# A minibinder against a Treponema esterase

The target is an esterase from Treponema, possibly a single domain of it. The site comprises its N-terminal strand, a nearby loop and helical segments bearing nonpolar side chains.

Target sequence: MALIHAQFYSQSLMRNVPFCAFIPIEKPAQGEDAFKKSAQFQKGLKTLYLLHGLSGCETDWITLTCVRAYAAKKNLALIMPSAENRFYIDGALPNERYGTYVGEELVNASRALFNLSERREDTFIAGLSMGGAGAIRSACLYPETFSAAAGLSSAFLNSVHLAGNNPSFSQKWADSVFGSVENMEQTYKNAAKSLKERTKRELYPRFYLGCGTEDFLIEANRDFHRFLSENGIEHRYEESPGIHDWNFWDAGIKKVIDWLCPDTE

Starting binder, 81 residues: MYYEVDIVLLNLDTGNLTFLTVELEIEDPNDEEVEVEVDYEIGLIFILYIVKGKKYYPQMFKPDAPNVEVISAVPRRKSRR

All structures and binding effects described here are computed rather than measured. Each trial mutates the incumbent, the best binder so far. Residues belong to the binder unless identified as the target's.

## The paired strand and the target loop

Trial 1. What does L20N+E23Y+Y56L do?

Result: It is predicted to diminish binding sharply, so the starting design stays. L20 normally rests against target I4 and A6, E23 hydrogen-bonds to target L3 and H5, and Y56 meets target P28 and Q30. The variant has no reliable pose, and no single mutation can be blamed.

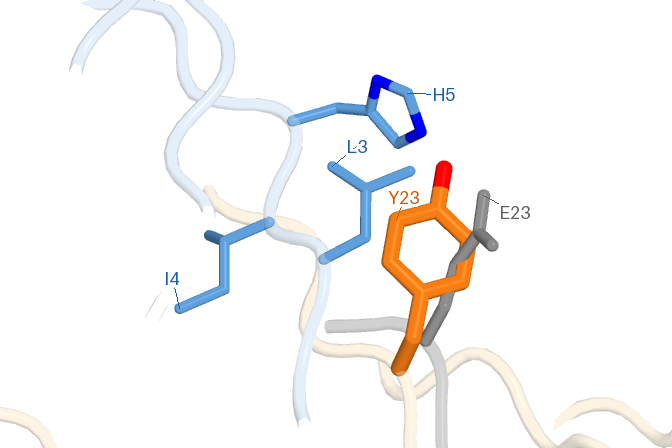
E23Y overlaid on the incumbent's pose near target L3, I4 and H5, with the old side chain gray, the new one orange and target residues blue. Dashes in these pictures mark polar contacts in a single prediction; the text follows the consensus of the predictions, so the two can differ.

Trial 2. How does Y57V fare?

Result: A large loss of binding is predicted, and the mutation is dropped. Loop residue Y57 forms a backbone hydrogen bond with target A29 and lies against target G31. The variant cannot be placed confidently, but valine may be too short to cover that glycine.

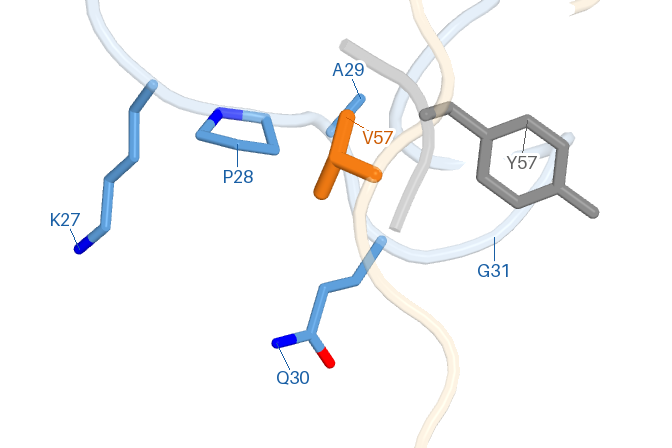
Y57V superimposed on the incumbent's pose beside target K27 through G31.

Trial 3. What follows from L20R+T21S?

Result: The pair is predicted to be strongly deleterious and is discarded. T21 pairs with target H5 through its backbone, as serine also could. Although the new pose is uncertain, arginine's charge beside nonpolar target I4 and A6 seems the likelier cause.

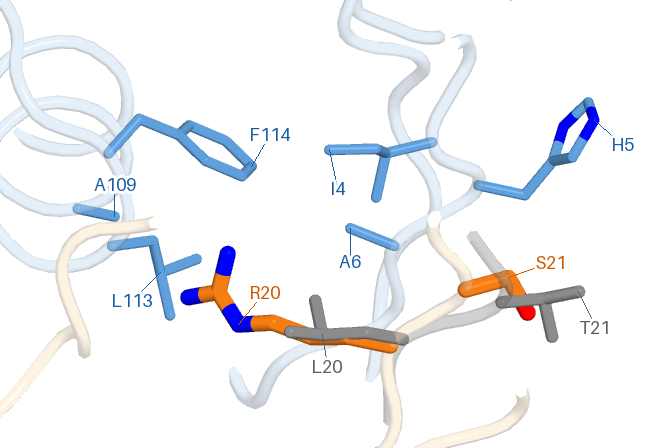
L20R+T21S overlaid on the incumbent's pose near target I4, H5 and A6.

Trial 4. How does T18S+L44I compare?

Result: Predicted binding falls steeply, leaving the incumbent in place. Strand residue T18 touches target L113, while L44 has no consistent partner. Losing threonine's methyl group may matter, but there is no dependable pose to support this.

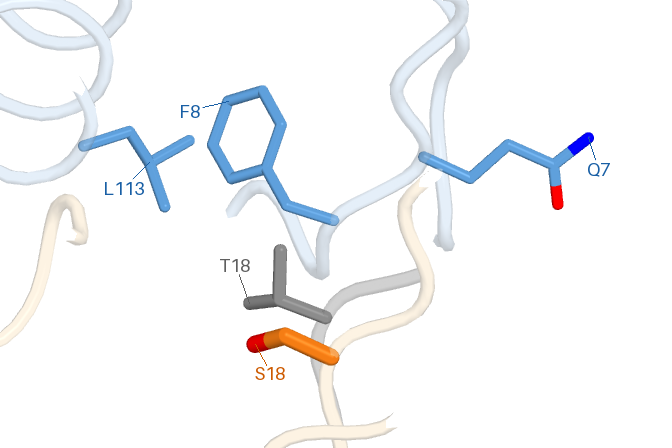
T18S set on the incumbent's pose with target Q7, F8 and L113.

## Around target F35 and along the strand edge

Trial 5. What is the effect of Y57A+M60V?

Result: It is predicted to diminish binding greatly and is not kept. Both side chains shrink, plausibly pulling position 57 away from target G31 and position 60 from target F35 and N115. The variant's placement is unresolved.

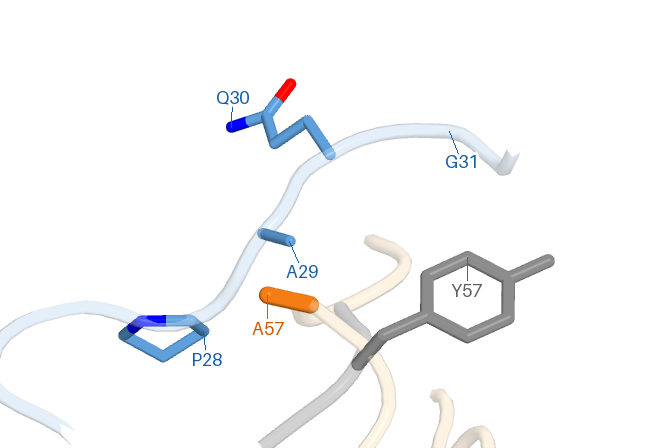
Y57A overlaid on the incumbent's pose beside target P28 through G31.

Trial 6. What about I42V+M60R?

Result: This pair is predicted to be about neutral, so the incumbent stands. R60 keeps methionine's contacts with target F35 and N115, reaches target F41 and hydrogen-bonds to that same asparagine. Its long aliphatic stem may substitute for methionine. V42 loses only a glancing contact with target K36.

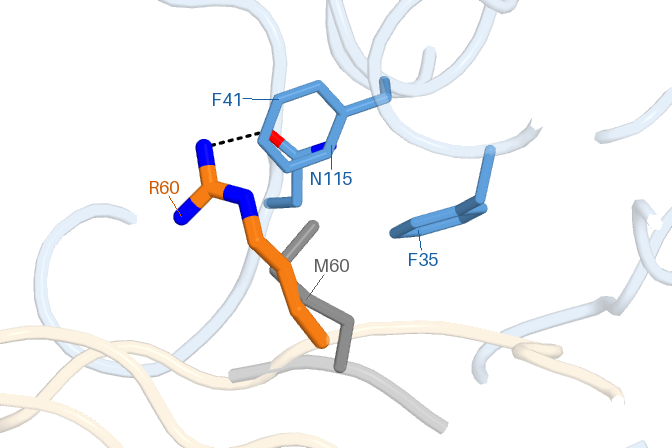
M60R with target F35, F41 and N115.

Trial 7. Where does N16T+E23D+Y56L rank?

Result: Far below the incumbent in predicted binding, and it is set aside. Binder N16 ordinarily leans on target Y9, and Y56 on target P28 and Q30. Aspartate may fall short of target H5, which E23 reaches, but without a trustworthy pose any of the three could be responsible.

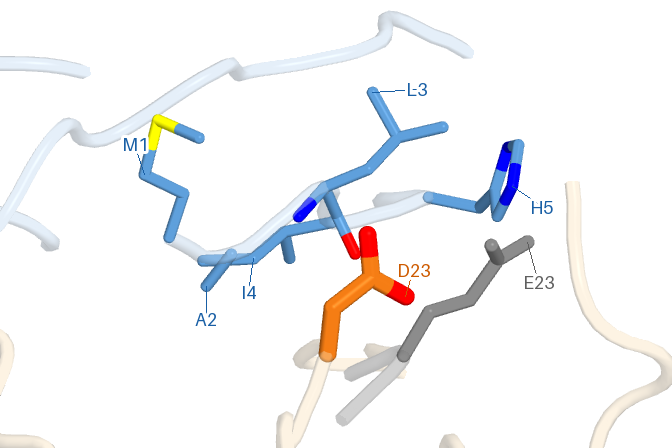
E23D superimposed on the incumbent's pose along target M1 through H5.

## The strand's nonpolar face and its surroundings

Trial 8. What happens with L20T+V22W+K62L?

Result: The combination is predicted to be highly deleterious and is rejected. L20 and V22 share target I4, while K62 bonds to target L113 backbone to backbone. No clear pose emerges. Threonine may underfill the nonpolar patch, or tryptophan may crowd it.

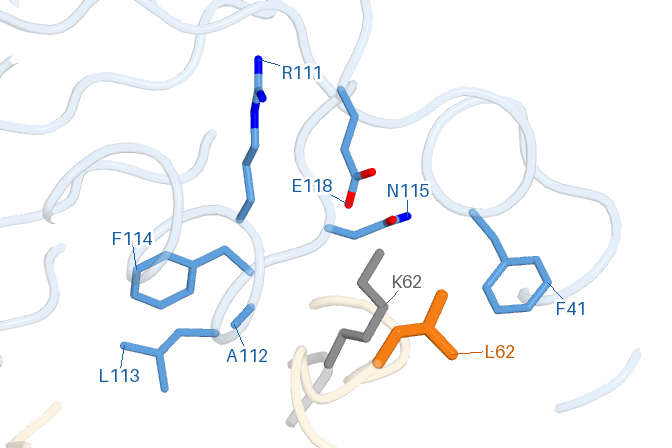
K62L overlaid on the incumbent's pose near target R111 through N115.

Trial 9. What does L20Y do alone?

Result: It is predicted to diminish binding severely, so leucine stays. The pose is uncertain, but the space beside target I4 and A6 appears to suit a medium-sized aliphatic residue. That would also fit the losses in variants carrying asparagine, arginine or threonine here.

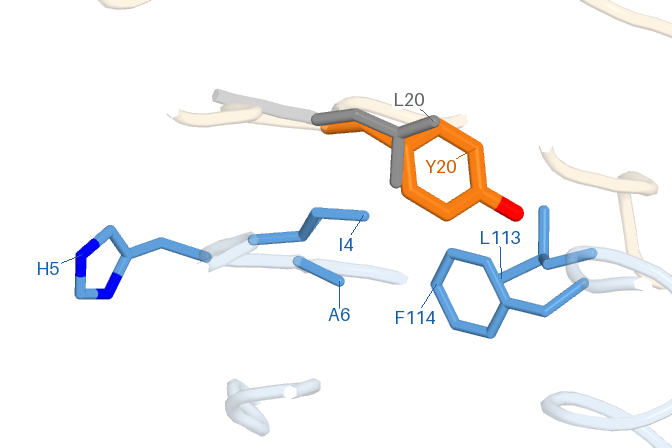
L20Y set on the incumbent's pose with target I4, A6, L113 and F114.

Trial 10. How does L17V+T18K+L44D perform?

Result: A strongly deleterious effect is predicted, and none is retained. L17 only grazes target Q7, F8, Y9 and N16, T18 meets target L113, and L44 lacks a steady contact. New charges may disturb packing or the binder's own sheet, though the variant has no reliable placement.

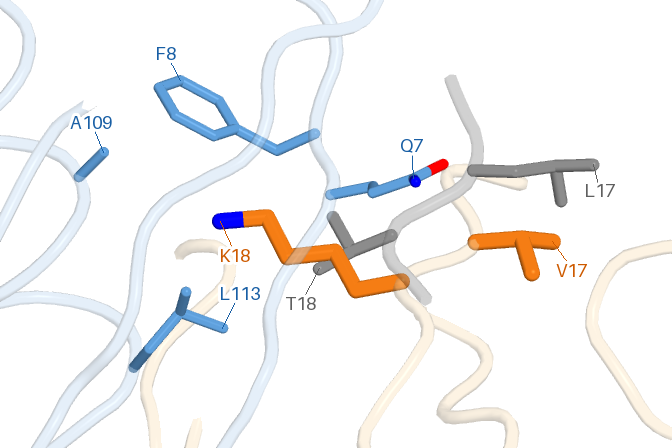
L17V+T18K overlaid on the incumbent's pose near target Q7, F8, A109 and L113.

Trial 11. What comes of Y57K?

Result: Predicted binding drops greatly, and tyrosine remains. The former contacts with target A29 and G31 give way to an unresolved pose. Since lysine, valine and alanine (the last alongside M60V) all fare poorly, a flat ring probably matters more than length.

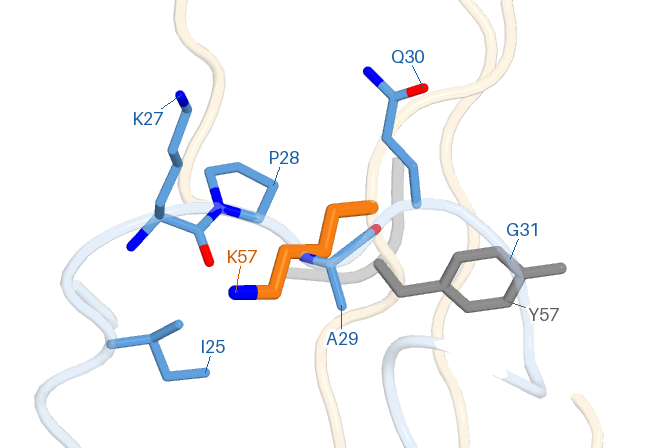
Y57K superimposed on the incumbent's pose near target I25 and K27 through G31.

## The surface facing binder residues 59 to 64

Trial 12. How does F61L compare?

Result: It is predicted to boost binding and becomes the incumbent. F61 touches target I4 and F114, whereas L61 keeps only the latter. Meanwhile Q59 gains target I23 and M60 gains target F41, suggesting that the smaller side chain lets this strand settle closer.

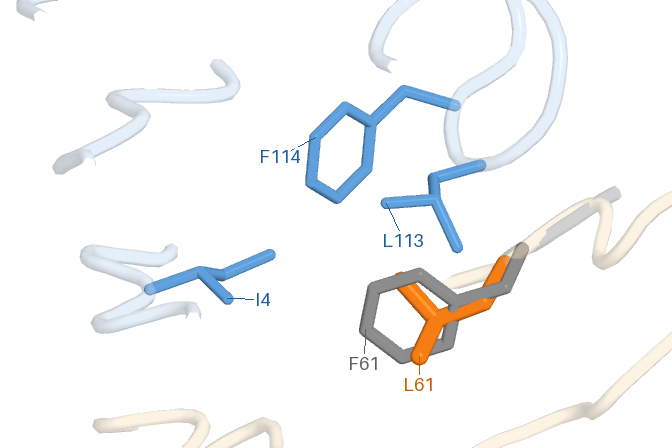
F61L with target I4, L113 and F114.

Trial 13. What is the effect of D64P?

Result: The mutation is predicted to be beneficial and is carried forward. This loop position trades packing and a backbone hydrogen bond with target A112 for contact with target L113. Proline may stiffen the loop while removing charge from a nonpolar surface. Elsewhere, L17 and K62 gain hydrogen bonds to target N16 and R111 respectively, and Q59 reaches target I4. T18 loses contact with target F8, and E41 its salt bridge to target K36.

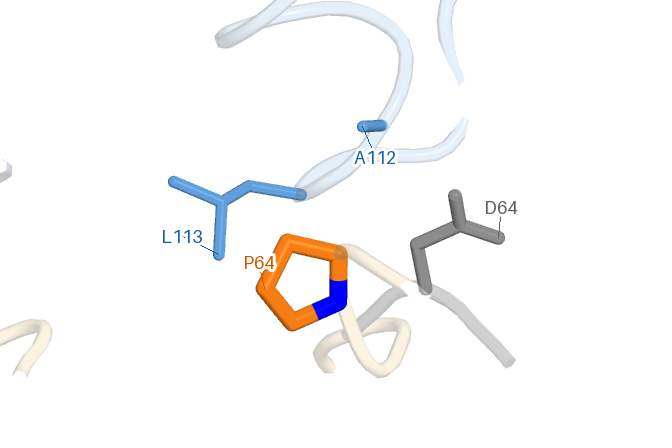
D64P beside target A112 and L113.

Trial 14. What does I42E+Q59L+P63L do?

Result: Together they are predicted to boost binding, and all are kept. L59 retains target A2 and I23 but releases target I4 and I25. E42 loses faint contacts with target K36 and F41, and position 63 still just brushes target A112. E25 now pairs its backbone with target M1, P58 meets target I25, and E41 regains its salt bridge, while K62 loses its hold on target F114. Longer strand pairing may help, but no mutation can be credited individually.

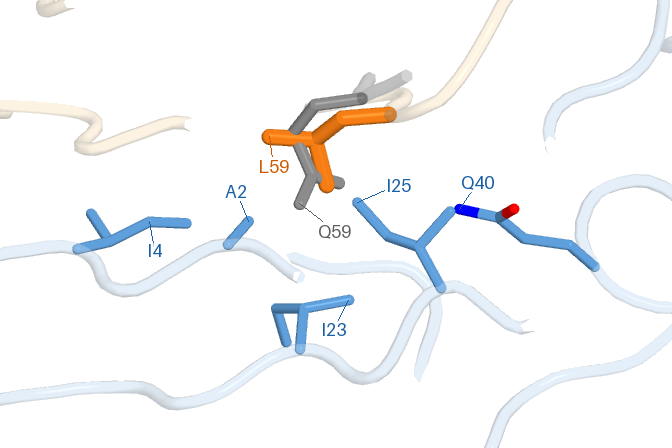
Q59L among target A2, I4, I23, I25 and Q40.

Trial 15. How does D31V+M60F fare?

Result: A beneficial effect is predicted, making this the incumbent. Like methionine, F60 contacts target F35, F41 and N115, while loop position 31 has no steady partner before or after. F46 gains target F41, and L59 loses target I23. The salt bridge to target K36 passes from E41 to E42, and E37 replaces E41 near like-charged target E32. Aromatic clustering is a plausible explanation, though D31V may contribute.

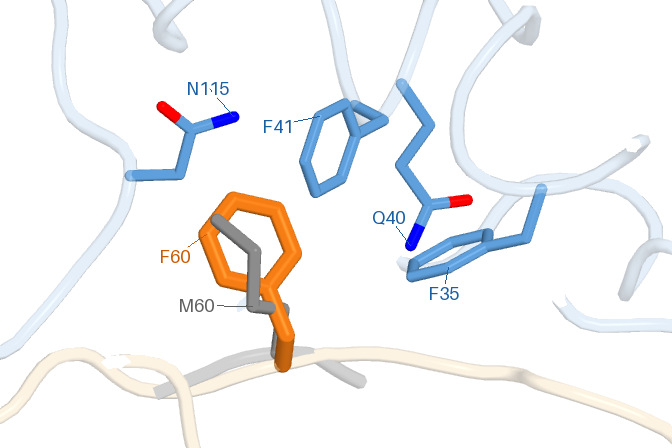
M60F with target F35, Q40, F41 and N115.

## The assembled interface

The best design carries D31V+I42E+Q59L+M60F+F61L+P63L+D64P. It is predicted to bind far better than the start, with a confidently modelled interface.

Final sequence: MYYEVDIVLLNLDTGNLTFLTVELEIEDPNVEEVEVEVDYEEGLIFILYIVKGKKYYPLFLKLPAPNVEVISAVPRRKSRR

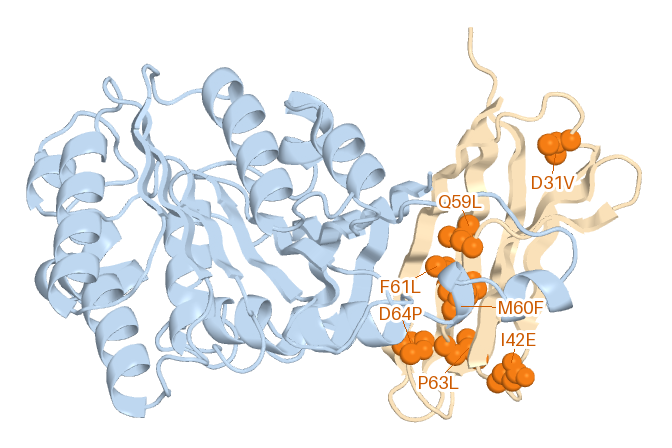
The final complex, with the target pale blue, the binder pale orange and side chains that differ from the start as orange spheres.

The predictions favor a binder strand whose F19, T21, E23 and E25 backbones pair with target Q7, H5, L3 and M1, with leucine at 20 against target I4 and A6. They also favor tyrosine at 57, lying along target G31, E32 and F35. Near target A112 through F114, leucine is preferred to phenylalanine at 61, and proline to aspartate at 64. Position 60 appears to suit a long or aromatic side chain against target F35 and F41.

The clearest predicted liabilities are replacing Y57 with valine or lysine and enlarging L20 to tyrosine. Polar residues at 20 and substitutions at 18, 23 and 56 also warrant caution, although that evidence comes only from combined mutations.